Target, a glycoside hydrolase family 16 protein from Phanerochaete carnosa: MSKSQEASGTVDTHETGNSWKGTFTVDDVEYLFSATMNPNVSAFTISDAKLHYNDTEDLTGSSVDYYGTVGKELNVTLENGVTITGSLEVGTAVYPETNIVGSGTWNARPAIVSLR

Starting design, a 67-residue minibinder: QALASLLNLQALVAAAEAILMRFRRRQRGRRGASARSRRFLRPFQQWLRQQRRQLRRQLRRQQRRQQ

Predicted complex (target, then binder):
């Protein structure tokens, strides 16, 4: 039986709205998902984004495709089943709600386990 | 406005079709990811069908405006 996990983080767009980055902390590792976005939307920020995954090996890979929507909330589903969600900060909400697709790359910055 | 919306939807559907094609190629090469793949593929295909339907509706509206 698979186990669902949740992590908290942030999402920020580039100022042109054609790309975004999600940053999530799991234990003492920071996982970053840097992705394109089609179509472009006005720039936004999410201070309390949620990442849903089964295990940290899901937070790997390059050219990971996704689809979703962005409006008052971001809702993104990656090709391996990982989701990223959150409410856009007040004043940055995208209107109208827009269907989006794109691809991104995971990176990790392991901090603690390897210090031996 | 209407033409811009149509072009955006065409681009979205084209990008989504490319995603589906890449997903199917990866599935043939990777056997251990089947459960995770099912969580993505079915909802994605349903979503893409909806976008295709919407595209066809917008194309019909655009043609009527020109006729």
């Amino acid at each position: 039986m698979s186990k669902s996990q949740e992590a908290s983080g942030t999402v920020d767009t580039h100022e042109t709205g054609n790309s975004w980055k999600g940053t999530f902390t799991v234990d003492d590792v920071e996982y970053l998902f840097s992705a394109t976005m089609n179509p472009n939307v006005s720039a936004f920020t999410i201070s309390d984004a949620k990442l849903h995954y089964n295990d940290t090996e899901d937070l790997t890979g390059s050219s990971v495709d996704y689809y979703g929507t962005v409006g008052k909330e971001l809702n993104v589903t990656l090709e391996n089943g990982v989701t990223i969600t959150g409410s856009l900060e007040v004043g940055t909400a995208v209107y109208p709600e827009t269907n989006i697709v794109g691809s991104g790359t995971w990176n990790a910055r392991p901090a603690i386990v390897s210090l031996r | 406005q209407a033409l811009a919306s149509l072009l955006n939807l065409q681009a979205l559907v084209a990008a989504a079709e490319a995603i589906l094609m890449r997903f199917r190629r990866r599935q043939r090469g990777r056997r251990g990811a089947s459960a995770r793949s099912r969580r993505f593929l079915r909802p994605f295909q349903q979503w893409l069908r909806q976008q295709r339907r919407q595209l066809r509706r917008q194309l019909r509206r655009q043609q009527r405006r020109q006729q």

The site is mostly strand, edged by loops. From the binder's first helix, Leu12 and Ile19 settle around target Val101, while Arg22 and Arg26 form salt bridges with target Asp65. From the second helix, Phe40, Phe44 and Trp47 gather around target Tyr67.

All structures and binding outcomes here are predictions from computer models, not measurements. Each trial edits the best binder so far, called the reference, and is compared with it.

Trial 1. What does glutamate in place of Phe40 do?

Result: It is predicted to bind worse. The ring in the second helix lies against target Tyr67, Leu78 and Glu79, and the variant has no reliable placement. Glutamate probably gives up that packing while bringing a negative charge near Glu79.

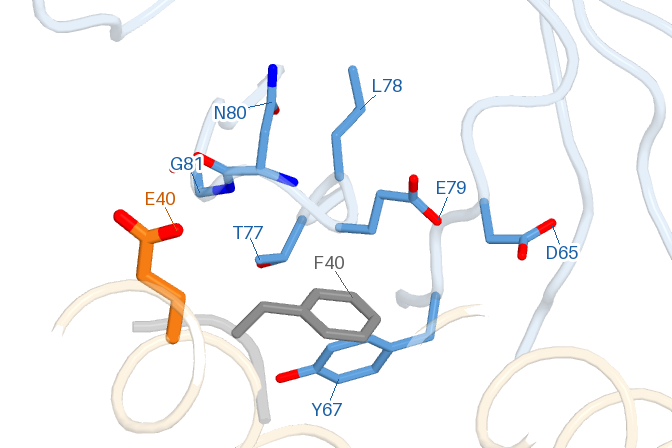
Glutamate in place of Phe40, overlaid on the earlier pose near target Tyr67, Leu78 and Glu79, with the old side chain gray, the new one orange and target residues blue. In every panel, a dashed line is a polar contact in that particular model; the description keeps to bonds found in a majority of the models.

Trial 2. How about histidine in place of Arg22, tryptophan in place of Phe23 and glutamine in place of Phe40?

Result: The set is disfavored by the calculation. It alters the salt bridge to target Asp65, Phe23's contact with target Glu79 and the packing beside target Tyr67 all at once. The new pose is uncertain, and no single edit can be blamed.

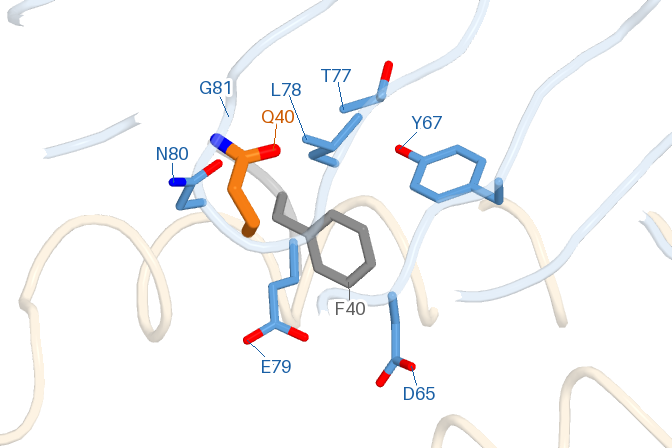
Glutamine in place of Phe40, near target Tyr67, Leu78 and Glu79.

Trial 3. What happens with serine in place of Ala11?

Result: Serine comes out ahead in the prediction. Alanine, in the first helix, has no lasting contact with the target, whereas the new hydroxyl can reach a polar loop residue, target Asn38. The resulting hydrogen bond plausibly explains the gain, and Ser11 joins the reference.

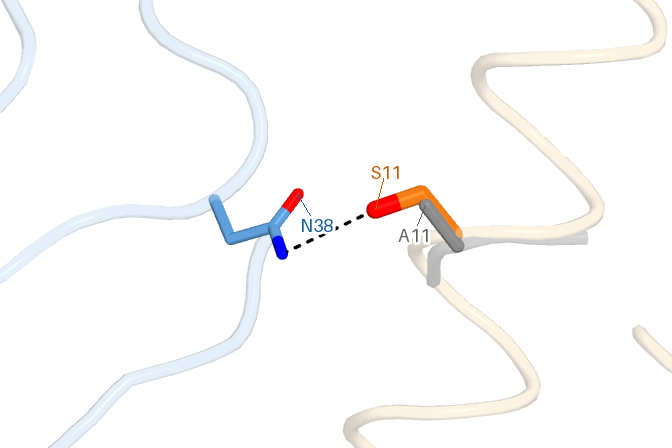
Serine in place of Ala11, beside target Asn38.

Trial 4. What about histidine in place of Ile19?

Result: This variant comes out behind in the prediction. Isoleucine rests against target Asp65 and Val101, and with histidine the complex cannot be modelled with confidence. A flat, polar ring may fit less well in this version of the interface.

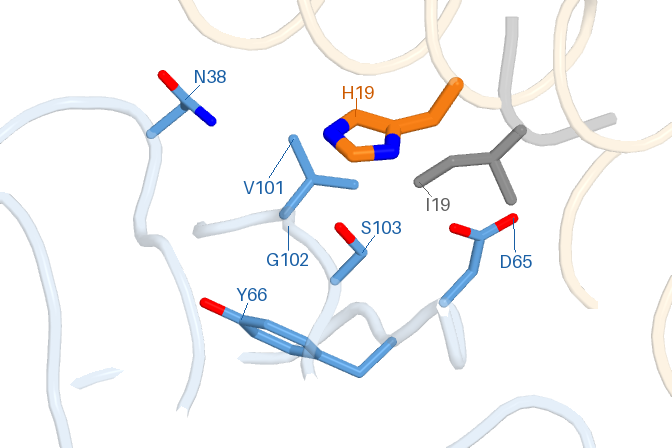
Histidine in place of Ile19, near target Asp65 and Val101.

Trial 5. How does phenylalanine in place of Leu12 fare?

Result: It is predicted to be very damaging. Leucine nestles against a target strand at Asn99, Ile100 and Val101, and the variant finds no dependable pose. Both side chains are hydrophobic, so the trouble may be fitting a larger ring among its present neighbors.

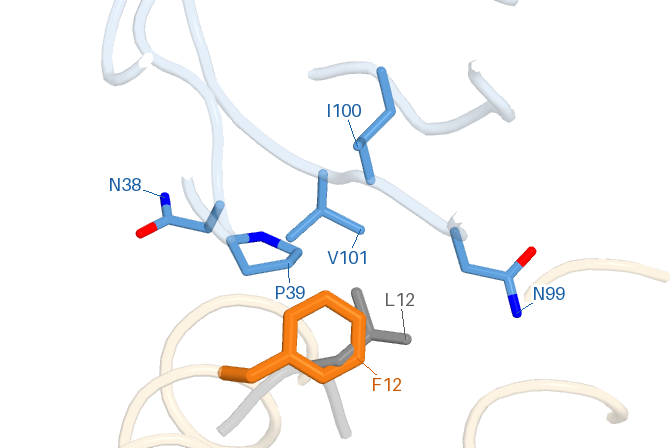
Phenylalanine in place of Leu12, near target Asn99, Ile100 and Val101.

Trial 6. What comes of arginine in place of Ile19, tyrosine in place of Arg22 and isoleucine in place of Pro43?

Result: The combination is strongly disfavored by the calculation. It replaces a hydrophobic contact with target Val101, the Arg22 salt bridge and a proline that only grazes target Tyr67. With the pose unresolved, there is no sign that the new arginine takes over the pairing with target Asp65.

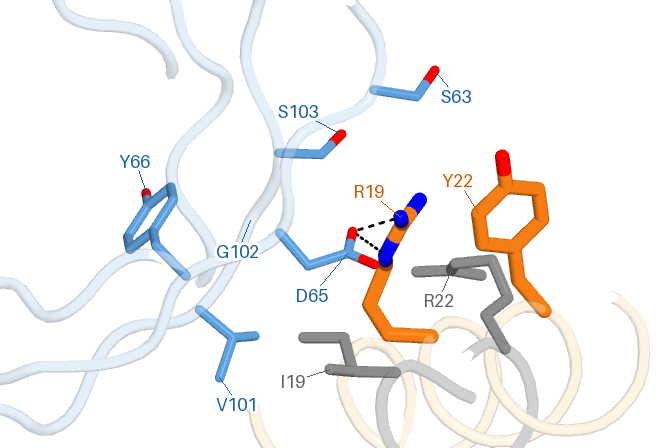
Arginine in place of Ile19 and tyrosine in place of Arg22, near target Asp65 and Val101.

Trial 7. What is the effect of methionine in place of Ile19?

Result: The design is predicted to bind worse. Methionine is still nonpolar, but it is longer and more flexible than the branched isoleucine touching target Asp65 and Val101. No trustworthy pose emerges, so a poorer fit is only an inference.

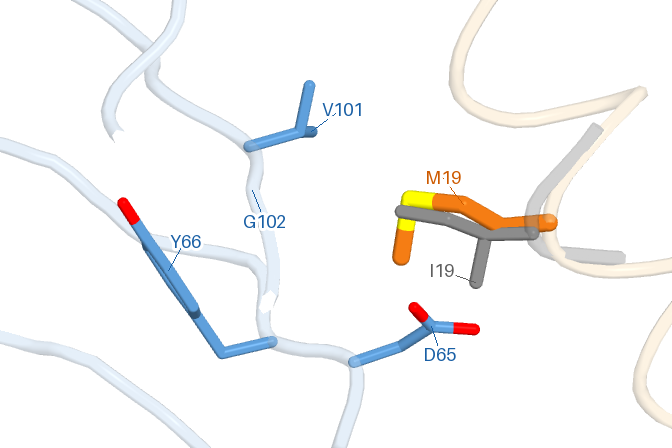
Methionine in place of Ile19, near target Asp65 and Val101.

Trial 8. And methionine in place of Ile19 together with glutamine in place of Ser11 and arginine in place of Gly32?

Result: The trio comes out behind in the prediction. Met19 keeps isoleucine's partners and adds target Tyr66. Gln11 trades the hydrogen bond to target Asn38 for contact with target Pro39, while loop position 32 stays clear of the target. Binder Asn8, Leu12 and Ala15 also gain contacts at Asn38 or Pro39. The lost hydrogen bond may matter, but methionine is already unfavorable alone.

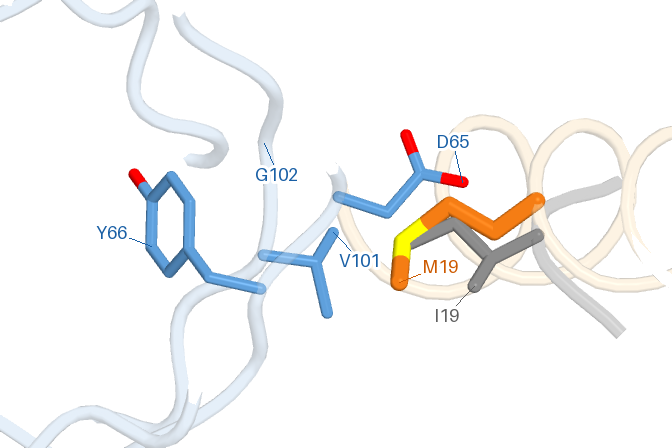
Methionine in place of Ile19, near target Asp65, Tyr66 and Val101.

Trial 9. What follows from leucine in place of Arg22?

Result: Leucine is disfavored by the calculation. It suits a helix but cannot reproduce arginine's salt bridge with target Asp65. Losing that charge pair is the likely cause, though the variant's position on the target is uncertain.

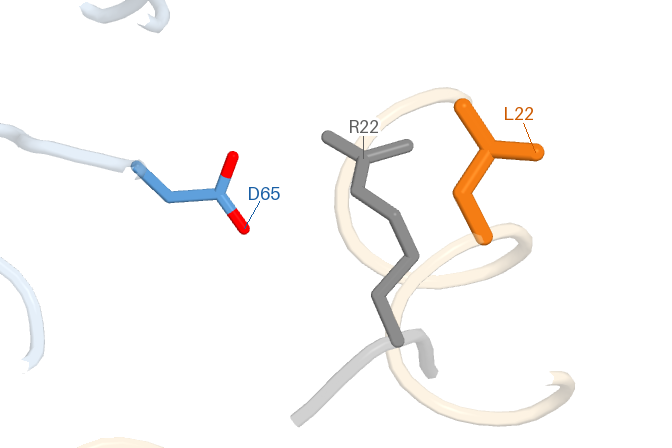
Leucine in place of Arg22, near target Asp65.

Trial 10. How does the design respond to lysine in place of Phe40?

Result: It is predicted to bind far worse. Lysine might seem a good partner for target Glu79, but no convincing complex forms. Both charges have now fared poorly here, suggesting that what matters is the ring's broad contact with target Tyr67 and Leu78.

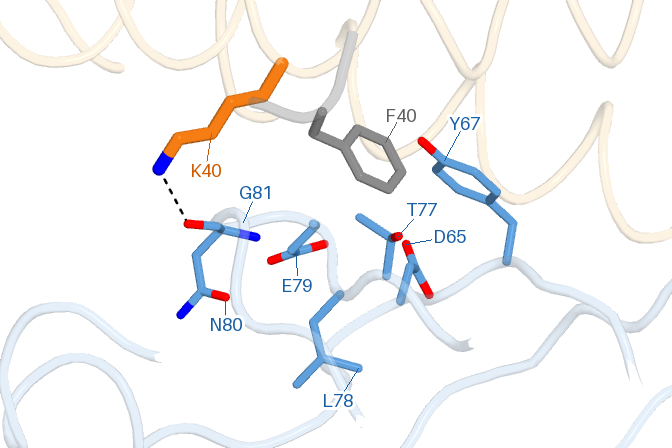
Lysine in place of Phe40, near target Tyr67, Leu78 and Glu79.

Trial 11. What does alanine in place of Arg22 bring?

Result: The calculation disfavors it heavily. The salt bridge to target Asp65 is no longer possible, and the pose is unreliable. Alanine lacks arginine's reach as well as its charge, which may be why it costs more than leucine.

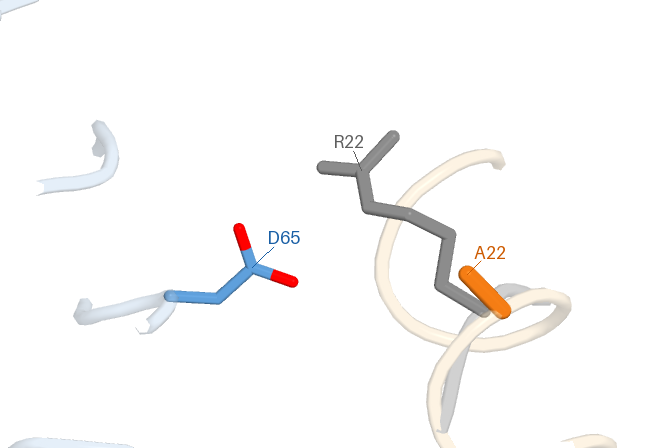
Alanine in place of Arg22, overlaid on the earlier pose near target Asp65.

Trial 12. What about proline in place of Ala15, glutamine in place of Ile19 and alanine in place of Phe23?

Result: This set falls far behind in the prediction. Ala15 only brushes target Asn38 and Val101, but proline tends to disrupt a helix. The other edits change the side chains meeting target Asp65, Val101 and Glu79. Any of them could contribute, and no clear pose is available to separate them.

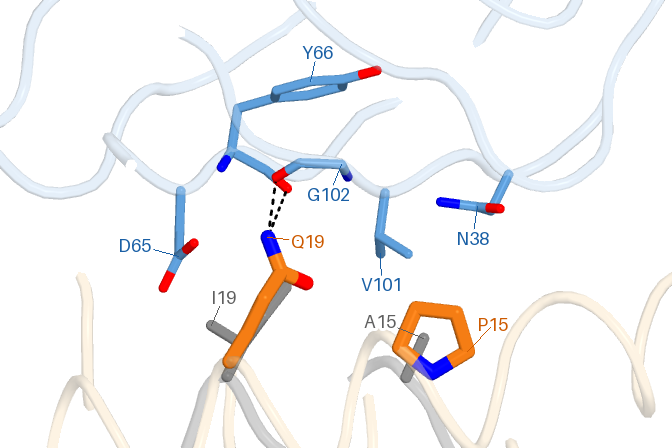
Glutamine in place of Ile19 and proline in place of Ala15, near target Asn38, Asp65 and Val101.

Trial 13. How does glutamate in place of Leu12 turn out?

Result: It is predicted to be severely damaging. The model cannot place the variant securely. Leucine's partners include target Ile100 and Val101, and burying a carboxylate there would probably cost it its water without offering a countercharge.

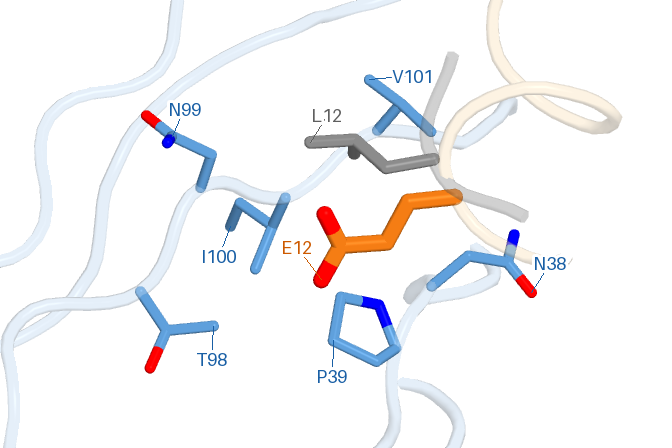
Glutamate in place of Leu12, near target Asn99, Ile100 and Val101.

Trial 14. What happens with glycine in place of Arg36, leucine in place of Phe40 and tyrosine in place of Phe44?

Result: Together they are predicted to bind much worse. Arg36 has no consistent target contact in this reference, though glycine could loosen the second helix. The other edits alter both phenylalanines lying against target Tyr67. The new arrangement is uncertain, as is each edit's share of the loss.

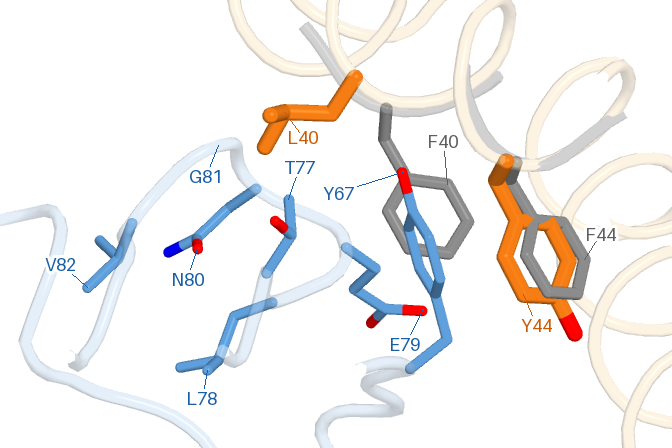
Leucine in place of Phe40 and tyrosine in place of Phe44, overlaid on the earlier pose near target Tyr67, Leu78 and Glu79.

Trial 15. And methionine in place of Phe40?

Result: Methionine is disfavored by the calculation. It keeps the position hydrophobic, yet yields no firm pose. The patch formed by target Tyr67, Leu78 and Glu79 seems to prefer a rigid aromatic face to a flexible chain.

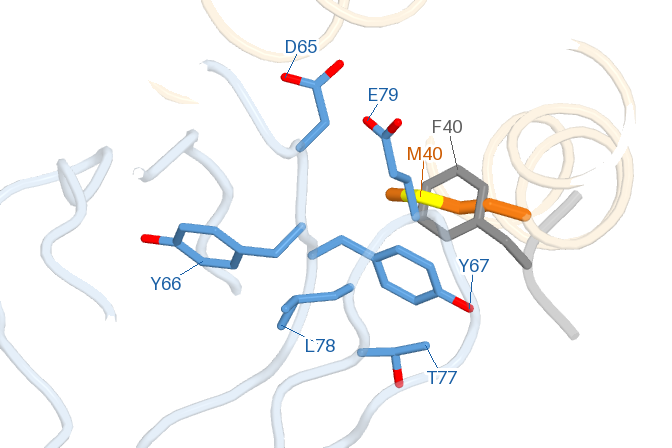
Methionine in place of Phe40, near target Tyr67, Leu78 and Glu79.

Trial 16. What is the effect of asparagine in place of Pro43?

Result: It is predicted to be advantageous. Both residues only skim target Tyr67, so local contacts do not explain the gain. Removing proline may let the second helix form more regularly. Elsewhere, binder Asn8 and Leu12 now meet target Pro39 and Ala15 meets target Asn38, while Ile19 leaves target Val101. Asn43 is carried forward.

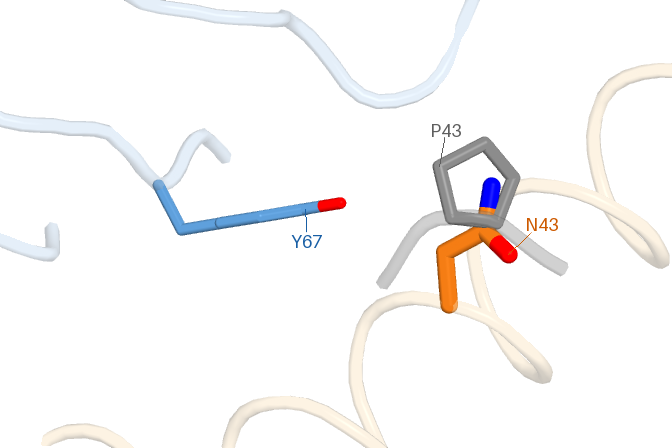
Asparagine in place of Pro43, beside target Tyr67.

Trial 17. What comes of glutamine in place of Ser11, arginine in place of Ile19 and arginine in place of Trp47?

Result: The calculation strongly disfavors the combination. In the reference, Ser11 now only grazes target Asn38 and Pro39, Ile19 meets target Asp65 and Gly102, and Trp47 covers target Tyr67 and Val101. Swapping hydrophobic side chains for charged ones may be costly, but the variant has no credible pose to confirm it.

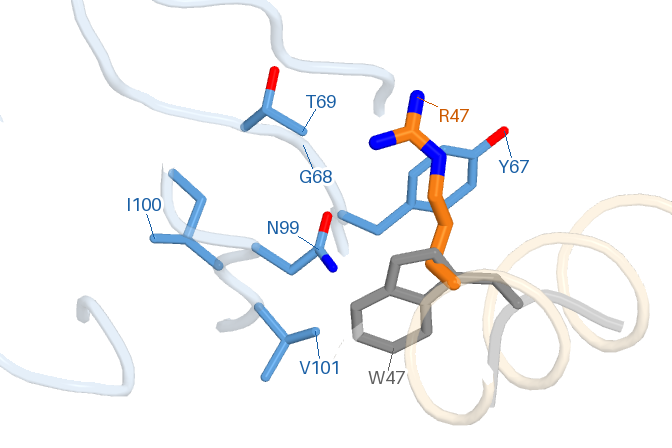
Arginine in place of Trp47, near target Tyr67, Asn99 and Val101.

Trial 18. How about glutamine in place of Ser5, phenylalanine in place of Leu12 and isoleucine in place of Trp47?

Result: This design is predicted to bind better. Phe12 keeps leucine's contacts with target Pro39, Asn99, Ile100 and Val101. Ile47 stays against target Tyr67 but releases Val101, and binder Asn43 now touches and hydrogen bonds to Tyr67. Position 5 makes no stable contact with either side chain.

Phenylalanine alone was very damaging in trial 5. Shrinking residue 47 may make room for it near target Val101, although positions 5 and 43 also differ and no edit is isolated. All three edits enter the reference.

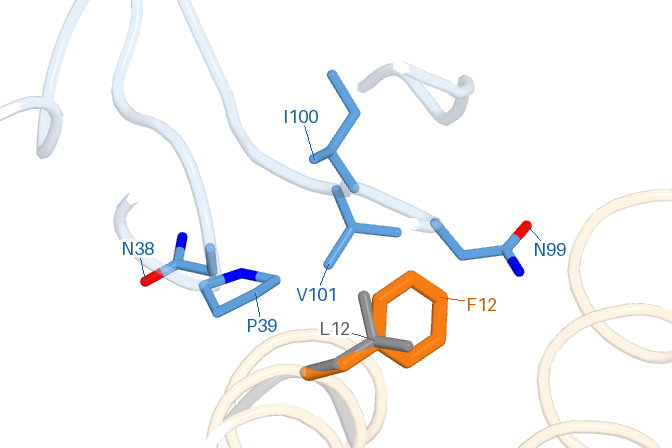
Phenylalanine in place of Leu12, near target Pro39, Asn99, Ile100 and Val101.

Trial 19. What does histidine in place of Ile19 do in this setting?

Result: It is predicted to be tolerated, with about the same outcome as the reference. Isoleucine touches target Asp65 and Gly102, whereas histidine hydrogen bonds to Asp65 and lies along target Val101, Gly102 and Ser103. Binder Gln5 reaches target Pro96, but Arg22 loses a hydrogen bond to Ser103, so gains and losses may cancel. The contrast with trial 4 suggests that the surrounding residues matter. Ile19 stays.

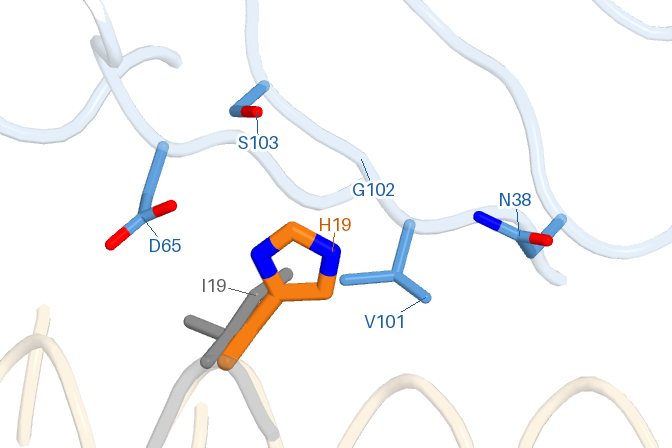
Histidine in place of Ile19, near target Asp65, Val101, Gly102 and Ser103.

The best design overall comes from trial 18 and carries Gln5, Ser11, Phe12, Asn43 and Ile47. It is predicted to bind far better than the start, with a confidently modelled interface.

Final design: QALAQLLNLQSFVAAAEAILMRFRRRQRGRRGASARSRRFLRNFQQILRQQRRQLRRQLRRQQRRQQ

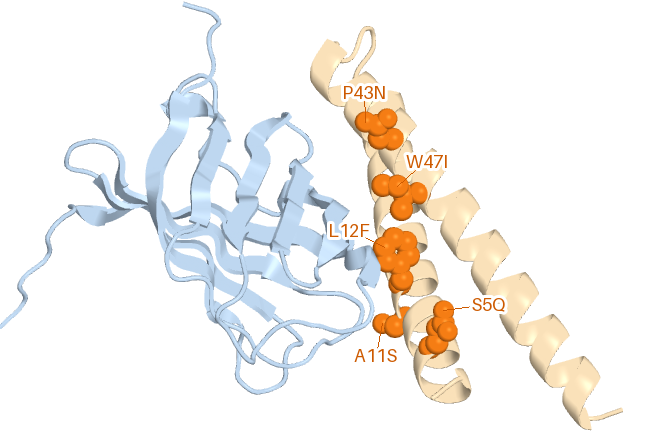
The whole final complex, with the target pale blue, the binder pale orange and side chains that differ from the start as orange spheres.

For this target, the predictions favor positive charge facing its acidic residues. Binder Arg22 pairs with target Asp65, and neither leucine nor alanine substitutes well. Arg26 bridges target Asp65 and Glu79, and Arg36 pairs with target Asp58 in the final model, though neither is tested alone.

They also favor close packing around target Tyr67. Binder position 40 does best with phenylalanine, ahead of glutamate, lysine and methionine. Phe44 and Ile47 share that tyrosine, asparagine is preferred to proline at 43, and Gln51 adds a hydrogen bond to target Asn99.

Along the first helix, the predictions favor a small polar serine at 11 beside the target's Asn38 and Pro39 loop, and a hydrophobic side chain at 12 against target Ile100 and Val101. Isoleucine is the steadiest choice at 19, with histidine matching it only in the later design. The things to avoid are charge at 12 or 40, an uncharged residue at 22, and judging bulk in isolation: phenylalanine at 12 is favored only in company that includes a smaller residue at 47.